Engineer: The site on this carrier domain-containing protein from Magnetococcaceae mixes hydrophobic helix surfaces with an acidic loop. How can a nanobody cover the first while satisfying the polar groups of the second?

The target: MQQATIAAILAEAITELNRQLPAESRLQSQDSETILVGEGGVLDSLSLITLFVAVEEQLQEQLDLSLSLLDAMADEGNMAHFHTLGRLTQWLVEQA

The starting nanobody: QVQLQESGGGLVQAGGSLRLSCAASGRTDIIDDVGWFRQAPGKEREFVAAIDLSNGATNYADSVKGRFTISRDNAKNTVYLQMNSLKPEDTAVYYCAAFRLSPSGSLTIYWGQGTQVTVSS

Folding the sequences together gives this model.
């Protein structure tokens, strides 16, 4: 299944984002309950853009999956899929 | 509502420079970031650069680092993309986008109409 590849893409993108952030602004965990977008989230808008652009690029490169995550996240019908790392992982597996 | 108008595109020889402008109007007080994206014929739209309008933090695609600089003039509600050392592979329609992060954490995107940049060899 592509779940492991998608999980690895997300993990690497979060790791790279954290390298660009001061230590106090970093995502503190990478489990399925880690909040990415929405209520309770800590990432500012530039961090969200940075994260999802990196994921888009890797989905295209590794899976030939052409998705605009920025556009998908902006659609209110999809926002719940982006709320946590676990939900986003599951949703991406369904798109692949 | 936010409206974006790009300008500054055109034809330039390889090695040359252009400066793109993205002028925002309407409810510009709600915009958190402005970014530039580009789309070459037959390719997907790709990220170029973005700037946080409040603190000036920036992010660049690897393909443009060291050659392109994004900047802002908040008094004019305008964001610029200075493009130096242009290559034929930079040929694309360049779009600016404005981003708003709502209090509930939703991200809204306002797209401009695009401006053509053509780099001849």
């Amino acid at each position: 299944m592509q779940q492991a590849t998608i999980a690895a893409i997300l993990a690497e993108a979060i790791t790279e984002l954290n390298r660009q952030l001061p230590a106090e602004s970093r995502l503190q965990s990478q489990d399925s309950e880690t909040i990415l977008v929405g209520e309770g989230g800590v990432l500012d808008s530039l961090s969200l853009i940075t994260l999802f652009v990196a994921v888009e690029e890797q989905l295209q490169e590794q899976l030939d999956l052409s998705l605009s995550l920025l556009d998908a996240m902006a659609d209110e019908g999809n926002m719940a899929h982006f709320h946590t790392l676990g939900r986003l992982t599951q949703w991406l597996v369904e798109q692949a | 509502q936010v409206q974006l108008q790009e300008s500054g595109g055109g034809l330039v020889q390889a090695g040359g420079s252009l400066r793109l402008s993205c002028a925002a109007s309407g409810r510009t007080d709600i915009i958190d970031d402005v970014g530039w994206f580009r789309q070459a014929p037959g390719k997907e739209r790709e990220f170029v650069a973005a700037i946080d309008l409040s603190n000036g933090a920036t992010n660049y695609a690897d393909s443009v680092k060291g050659r392109f600089t994004i900047s802002r003039d908040n008094a004019k509600n305008t964001v610029y993309l200075q493009m130096n050392s242009l290559k034929p592979e930079d040929t694309a329609v360049y779009y600016c986008a404005a981003f708003r992060l709502s209090p509930s954490g939703s991200l809204t995107i306002y797209w401009g109409q695009g401006t053509q940049v053509t780099v001849s060899s």

Analyst: Every structure and outcome here is computed, and none is measured. Numbering runs sequentially along each chain, with no antibody scheme. Mutations are always in the binder, and each variant is compared with the template, the best design so far.

Engineer: How would binding shift with Asp33Ile+Asn59Leu+Ser104Lys+Leu107Gly? Asp33 hydrogen-bonds to target Ser45, Asn59 to Thr50 and Ser104 to the Glu39 backbone, while Leu107 rests on Met73.

Analyst: It would likely weaken. Ile33 and Leu59 pack against target Leu46 and Ile49, but those three hydrogen bonds go, Gly107 leaves Met73 and the pose shifts. The added hydrophobic contact apparently cannot compensate.

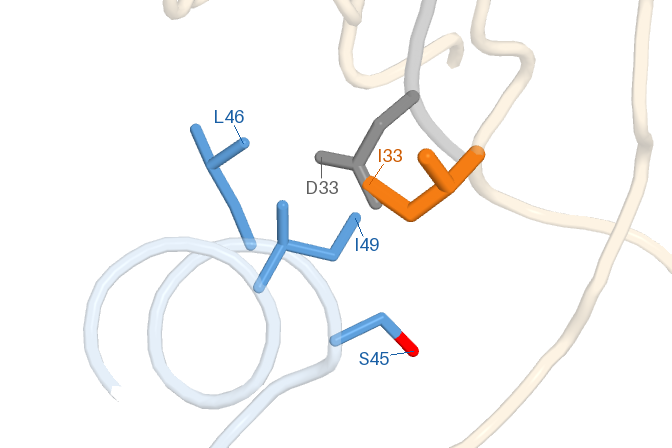
Asp33Ile beside Ser45, Leu46 and Ile49, with the old side chain gray, the new one orange and target residues blue. In every panel, a dashed line is a polar contact in that particular model; the discussion ignores those that don't recur across predictions.

Engineer: Is Asn59His+Leu101Ile worth it? Asn59 bonds to target Thr50, and CDR3's Leu101 lies against Asp44, Ser45 and Leu48.

Analyst: Probably not; binding is predicted to fall. His59 touches Thr50 without a hydrogen bond, and Ile101 keeps only Ser45. Either loss could be responsible.

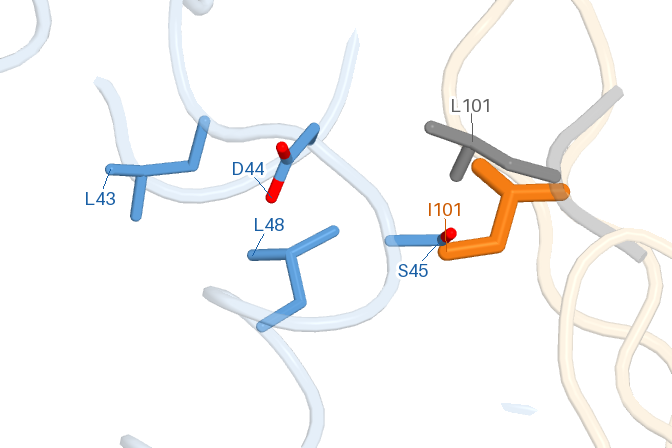
Leu101Ile near target Asp44, Ser45 and Leu48.

Engineer: Phe99 in CDR3 packs against target Ile49 and Leu70. Does Phe99Tyr retain, exceed or fall short of the template's binding?

Analyst: It is predicted to fall far short, with no reliable binding arrangement. The added hydroxyl probably fits poorly among hydrophobic side chains that offer it no partner.

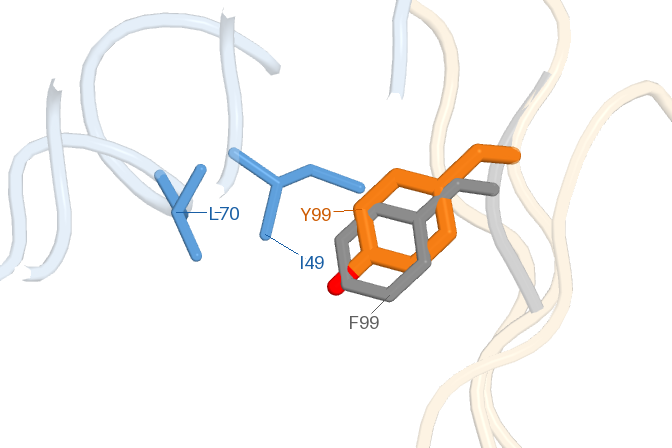
Phe99Tyr with target Ile49 and Leu70.

Engineer: How should Leu101Pro rank, given Leu101's contacts with target Asp44, Ser45 and Leu48?

Analyst: Above the template in predicted binding, so it replaces it. Pro101 makes no lasting contact, but binder Leu107 gains target Ser45 and Ile49, and Ser106 bonds to the Met73 backbone. Proline restricts the backbone and may reposition the loop.

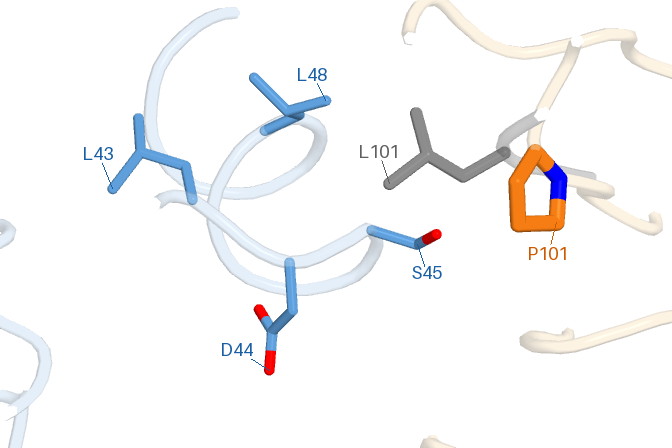
Leu101Pro near target Asp44, Ser45 and Leu48.

Engineer: What would Ser104Arg+Leu107His do? Ser104 now touches target Met79, and Leu107 sits among Ser45, Leu48, Ile49 and Met73.

Analyst: Binding would likely weaken sharply, and no convincing complex emerges. Polar histidine may suit that mostly hydrophobic patch poorly, though arginine could also be responsible.

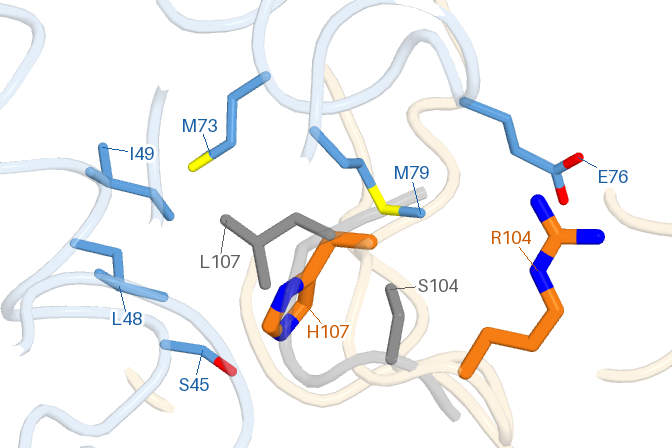
Leu107His+Ser104Arg overlaid on the template's pose, near target Leu48, Met73 and Met79.

Engineer: Is Asp33Ala+Ser106Gly worthwhile? CDR1's Asp33 now packs against target Ile49, and Ser106 bonds to the Met73 backbone.

Analyst: Probably, yes. A gain is predicted, making this the template. Both new residues only graze the target, while binder Asp32 gains a hydrogen bond to Ser45. Removing a charge beside Ile49 may help, but the mutations are not separated.

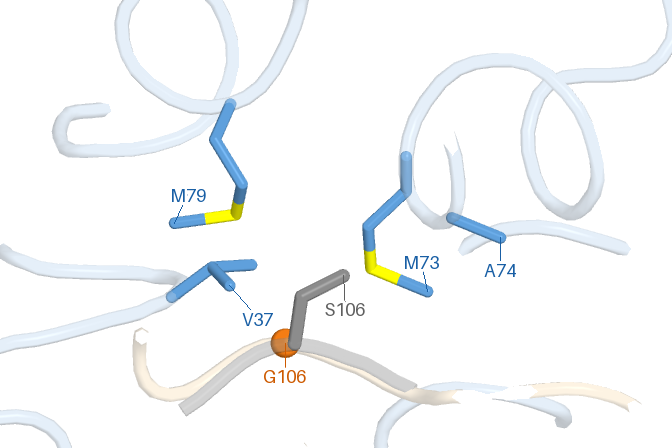
Ser106Gly near target Val37, Met73 and Met79.

Engineer: Does Arg100His+Pro101Leu+Gly106Ser+Leu107Phe match the template? Arg100 and Pro101 brush target Ser45, Gly106 brushes Val37 and Met79, and Leu107 contacts Ser45, Leu48 and Met73.

Analyst: It is predicted to exceed it, and all four carry forward. Phe107 keeps those contacts and adds Ala74, Leu101 meets Asp44 and Leu48, and binder Ser104 regains its Glu39 backbone bond. His100 and Ser106 hardly engage. Fuller packing plausibly explains the gain.

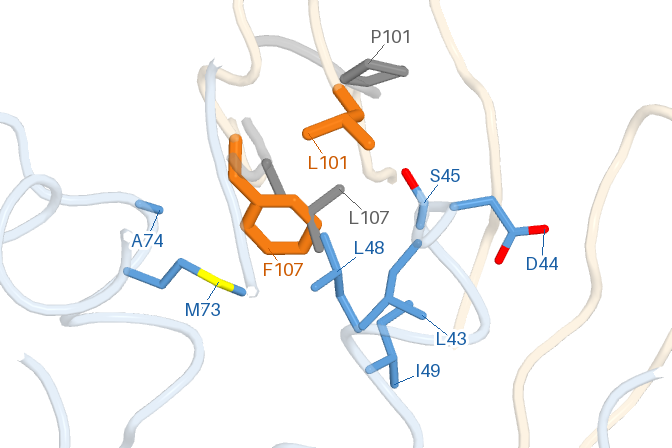
Leu107Phe+Pro101Leu against target Asp44, Leu48, Met73 and Ala74.

Engineer: Where does Ala33Asp+Asp52Leu+Ser104Leu+Phe107Leu rank? Ala33 skims the target, CDR2's Asp52 touches Leu46 near the like-charged Asp44, Ser104 bonds to Glu39, and Phe107 spans Ser45, Leu48, Met73 and Ala74.

Analyst: Far below the template, by prediction. Leu52 removes the like charge and Leu104 keeps the backbone bond, but Leu107 holds only Met73, and Asp33 takes over Ser45 from binder Asp32. Undoing two earlier mutations may outweigh any electrostatic relief.

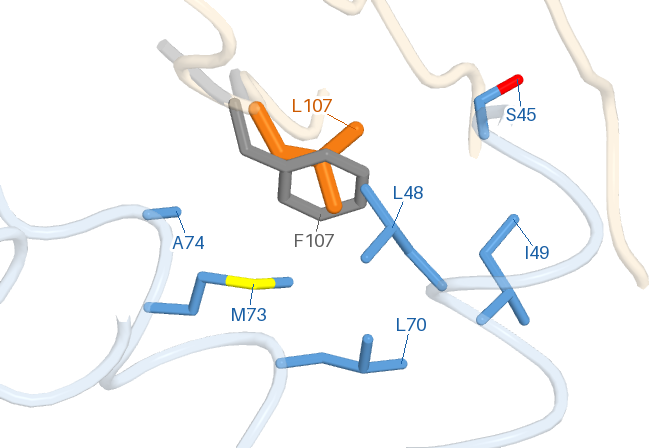
Phe107Leu among target Ser45, Leu48, Met73 and Ala74.

Engineer: How would binding respond to Gly105His+Ser106Asp? Gly105 grazes target Val37 and Gly38, and Ser106 grazes Met79.

Analyst: It would likely weaken. His105 bonds to the Gly38 and Gly41 backbones, Asp106 packs against Met79, and binder Phe107 loses Ala74. The richer contacts leave the drop unexplained, though a charge against methionine may be costly.

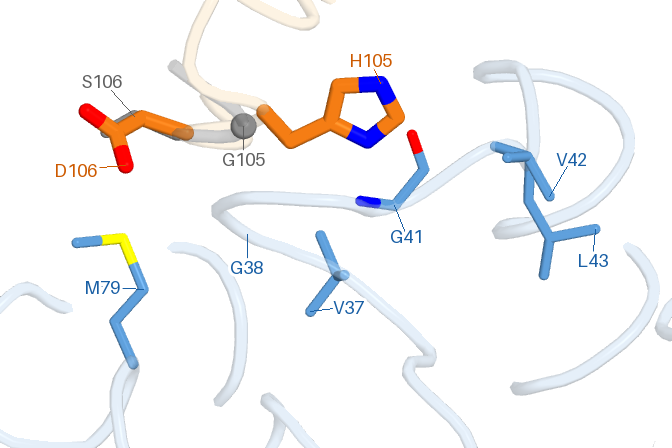
Gly105His+Ser106Asp near target Val37, Gly38, Gly41 and Met79.

Engineer: Would Ser106Leu+Phe107Tyr pay off? Ser106 is at the edge of target Met79, and Phe107 reaches from Ser45 to Ala74.

Analyst: Probably not; weaker binding is expected. Leu106 adds no packing, Tyr107 loses Ala74, and binder Ser104 releases Glu39. Accommodating the hydroxyl may displace the loop.

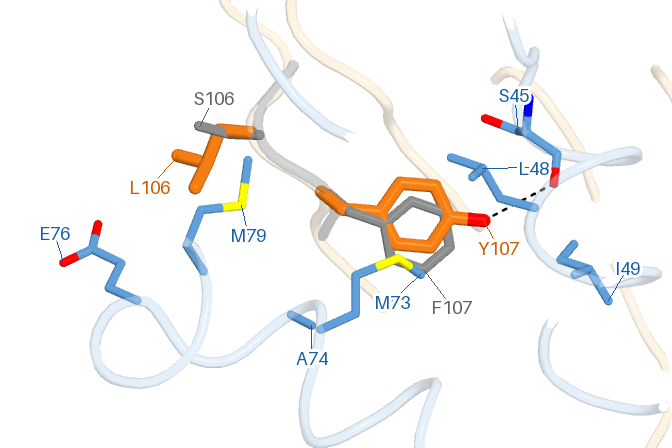
Phe107Tyr+Ser106Leu near target Leu48, Met73, Ala74 and Met79.

Engineer: Does Phe99Val+Leu101Tyr keep the template's binding? Phe99 touches target Ile49, and Leu101 touches Asp44 and Leu48.

Analyst: It is predicted to retain it, so the template stays. Val99 still reaches Ile49, while Tyr101 packs on Val37 and Leu48 and bonds to the Gly38 backbone. These gains seem to offset losses elsewhere, including the Glu39 bond.

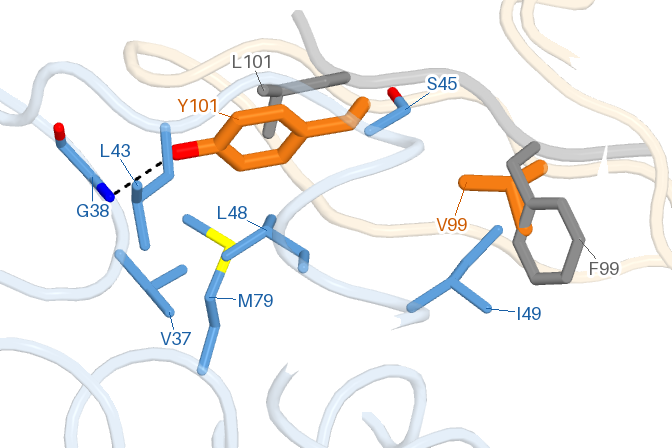
Leu101Tyr+Phe99Val with target Val37, Gly38, Leu48 and Ile49.

Engineer: How does Phe107Met rank, replacing the ring that covers target Ser45, Leu48, Met73 and Ala74?

Analyst: Level in predicted binding, leaving the template unchanged. Met107 keeps all but Ala74, and binder Phe99 regains Leu70. A long hydrophobic side chain evidently serves without being aromatic.

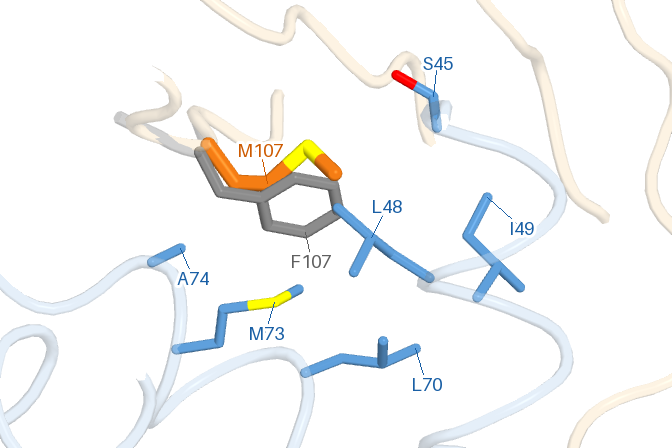
Phe107Met among target Ser45, Leu48, Met73 and Ala74.

Engineer: How would Asp32Tyr+Asp52Thr+Ser104Ile+Gly105Asn shift binding? Asp32 bonds to target Ser45, Asp52 touches Leu46, Ser104 bonds to Glu39, and Gly105 brushes Val37 and Gly38.

Analyst: It would likely weaken greatly, with no dependable pose. Losing Asp32's bond or crowding the CDR3 tip could matter, but the cause is unresolved.

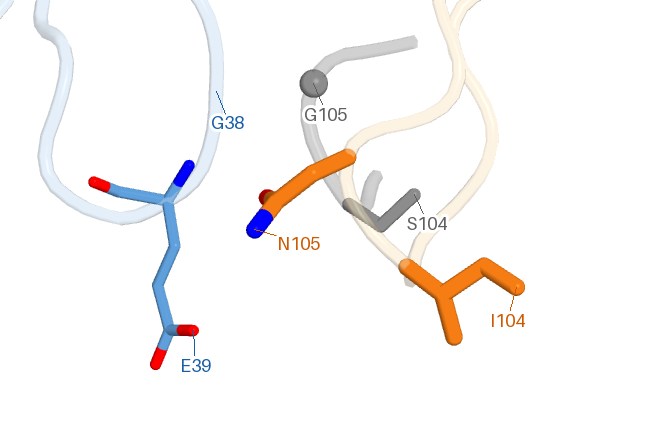
Gly105Asn+Ser104Ile beside target Gly38 and Glu39.

Engineer: Is Ser104Thr+Gly105Ala+Phe107Tyr+Ile109Phe worth it? The first two face the target's Gly38 and Glu39, Phe107 covers Leu48 and Met73, and Ile109 contacts Leu70 and Ala74.

Analyst: Probably not; a large fall is predicted. Ala105 gains Gly38, Tyr107 Val37 and Phe109 Met73, but Thr104 loses Glu39 and binder Leu101 loses Asp44 and Leu48. The extra bulk may unseat CDR3.

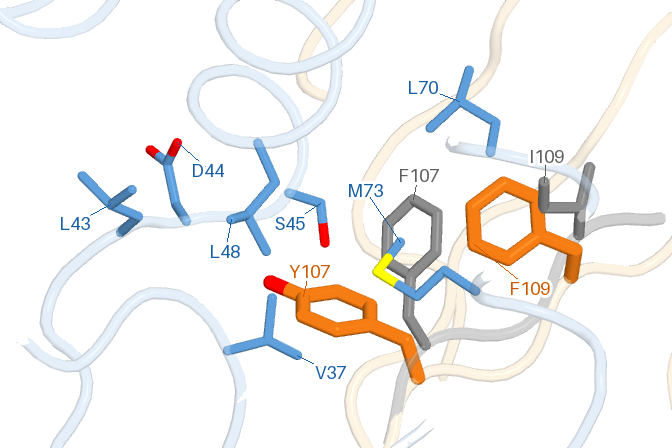
Phe107Tyr+Ile109Phe near target Val37, Leu48, Leu70 and Met73.

Engineer: Does Asp32Asn+Ile51Trp+Thr58Trp+Phe107Ser hold the template's level? Asp32 bonds to target Ser45, Ile51 and Thr58 skim Leu46, and Phe107 fills the patch around Leu48 and Met73.

Analyst: It is expected to fall far short. Asn32 keeps the bond, neither tryptophan adds packing, and Ser107 retains only Met73. The Glu39 bond also goes. Uncovering that patch probably contributes.

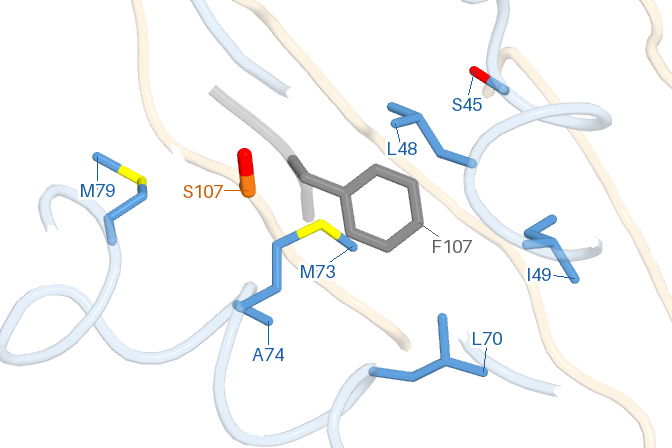
Phe107Ser among target Ser45, Leu48, Met73 and Ala74.

Engineer: Where would Ala50Thr+Asn59Arg+His100Phe+Gly105Phe rank? Asn59 bonds to target Thr50, while the other three lightly touch Leu46, Ser45 and Gly38, respectively.

Analyst: Below the template in predicted binding. The new threonine meets Leu46, Arg59 trades target Thr50 for Gln20, and Phe105 lies on Gly38 and Glu39, while Phe100 adds little. Losing the Thr50 and Glu39 bonds may outweigh the new contacts.

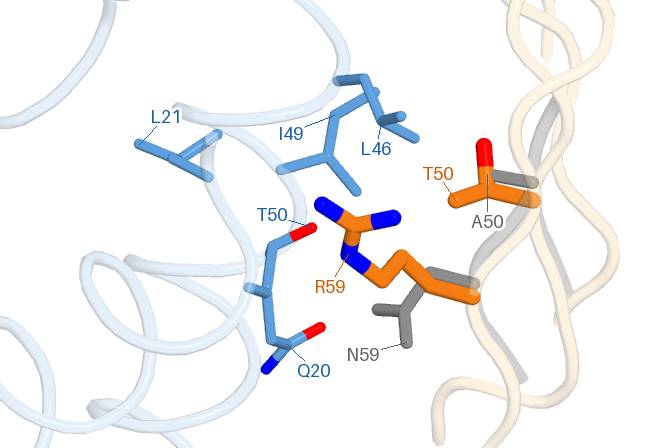
Asn59Arg+Ala50Thr near target Gln20, Leu46 and Thr50.

Engineer: What would Asn59Ala+Leu101Ile+Phe107Ile+Ile109Phe do? Asn59 holds target Thr50, Leu101 and Phe107 share Leu48, and Ile109 covers Leu70 and Ala74.

Analyst: Binding would likely drop steeply. Ala59 cannot make the Thr50 bond, Ile101 loses Leu48, and Ile107 trades Ser45 and Ala74 for Val37, although Phe109 adds Met73. Binder Asp32 also releases Ser45. Shape and polar contacts seem to matter alongside hydrophobicity.

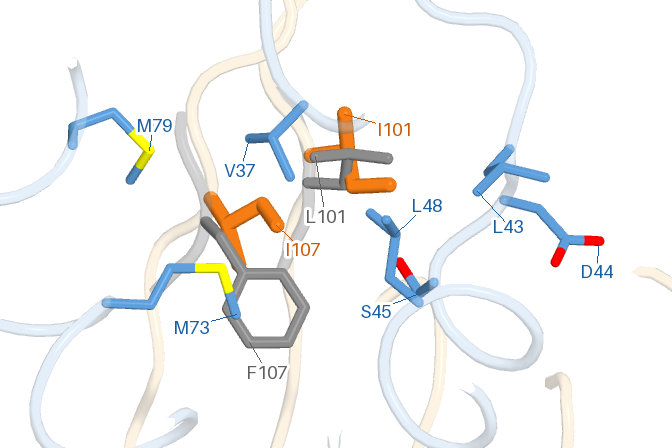
Phe107Ile+Leu101Ile near target Val37, Asp44, Leu48 and Met73.

Engineer: Is Ala33Phe+Thr58Tyr+Gly105His+Ser106Val worthwhile? The present residues make only glancing contacts, including target Leu46, Gly38 and Met79.

Analyst: Probably not; binding is predicted to fall heavily, and no credible pose results. All four add bulk, so light contact may not mean spare room.

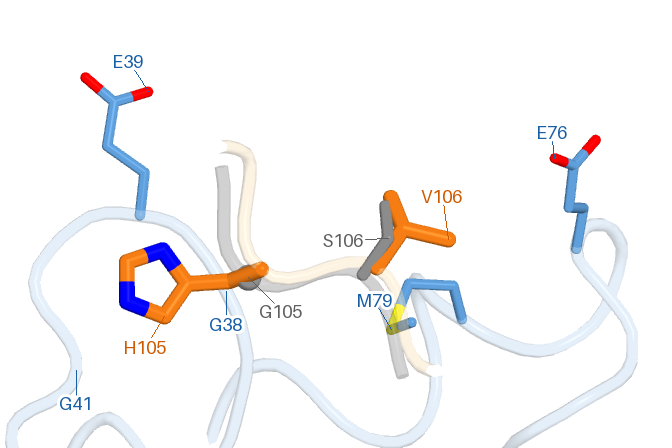
Gly105His+Ser106Val near target Gly38, Glu39 and Met79.

Engineer: Leu101 rests on target Asp44 and Leu48. Does Leu101Asn retain, exceed or fall short of the template's binding?

Analyst: It is predicted to fall short. Asn101 bonds to the Leu43 backbone but gives up that packing, while binder Ser104 loses Glu39 and Phe107 loses Ser45. This position seems to influence how the whole loop sits.

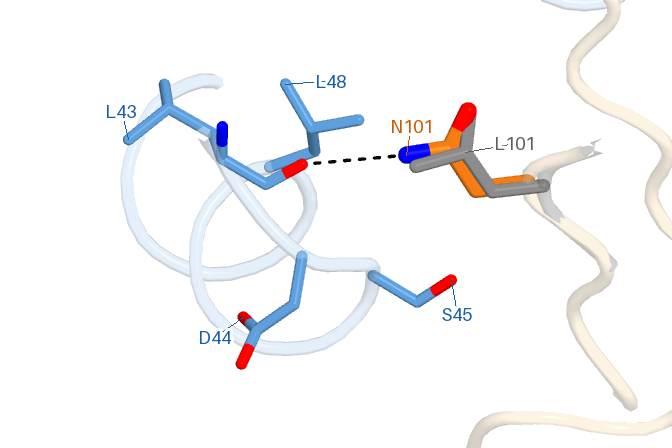
Leu101Asn beside target Leu43, Asp44 and Leu48.

Engineer: Which design is best overall?

Analyst: The template carrying Asp33Ala+Arg100His+Leu107Phe, with positions 101 and 106 back to their starting residues. Its modelled interface is confident, and its predicted binding is far better than the start's.

Its sequence: QVQLQESGGGLVQAGGSLRLSCAASGRTDIIDAVGWFRQAPGKEREFVAAIDLSNGATNYADSVKGRFTISRDNAKNTVYLQMNSLKPEDTAVYYCAAFHLSPSGSFTIYWGQGTQVTVSS

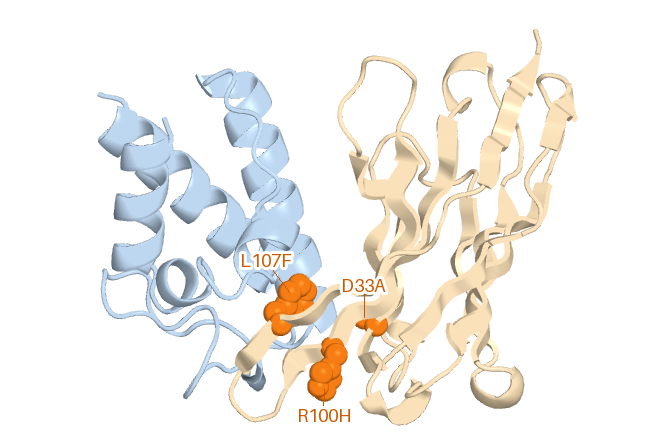
The final complex, with the target pale blue, the binder pale orange and side chains differing from the start as orange spheres.

Engineer: What does this target want from a binder?

Analyst: The predictions favor hydrophobic CDR3 side chains on its helices: phenylalanine or methionine at 107 over target Leu48 and Met73, Phe99 on Ile49, and Ile109 on Leu70 and Ala74. Leu101 packs on target Leu48, though proline improves an earlier template and tyrosine is tolerated alongside Val99. Framework Phe37 and Phe47 extend the hydrophobic cover, and binder Arg45 forms a salt bridge with target Asp71.

They also favor keeping the hydrogen bonds from binder Asp32 to target Ser45, Asn59 to Thr50, and Ser104's backbone to Glu39, with small residues at 33, 105 and 106. They argue against tyrosine at 99, asparagine at 101, and small or polar residues at 107. The evidence for 99 and 101 includes single mutations, while most other preferences are inferred from combinations.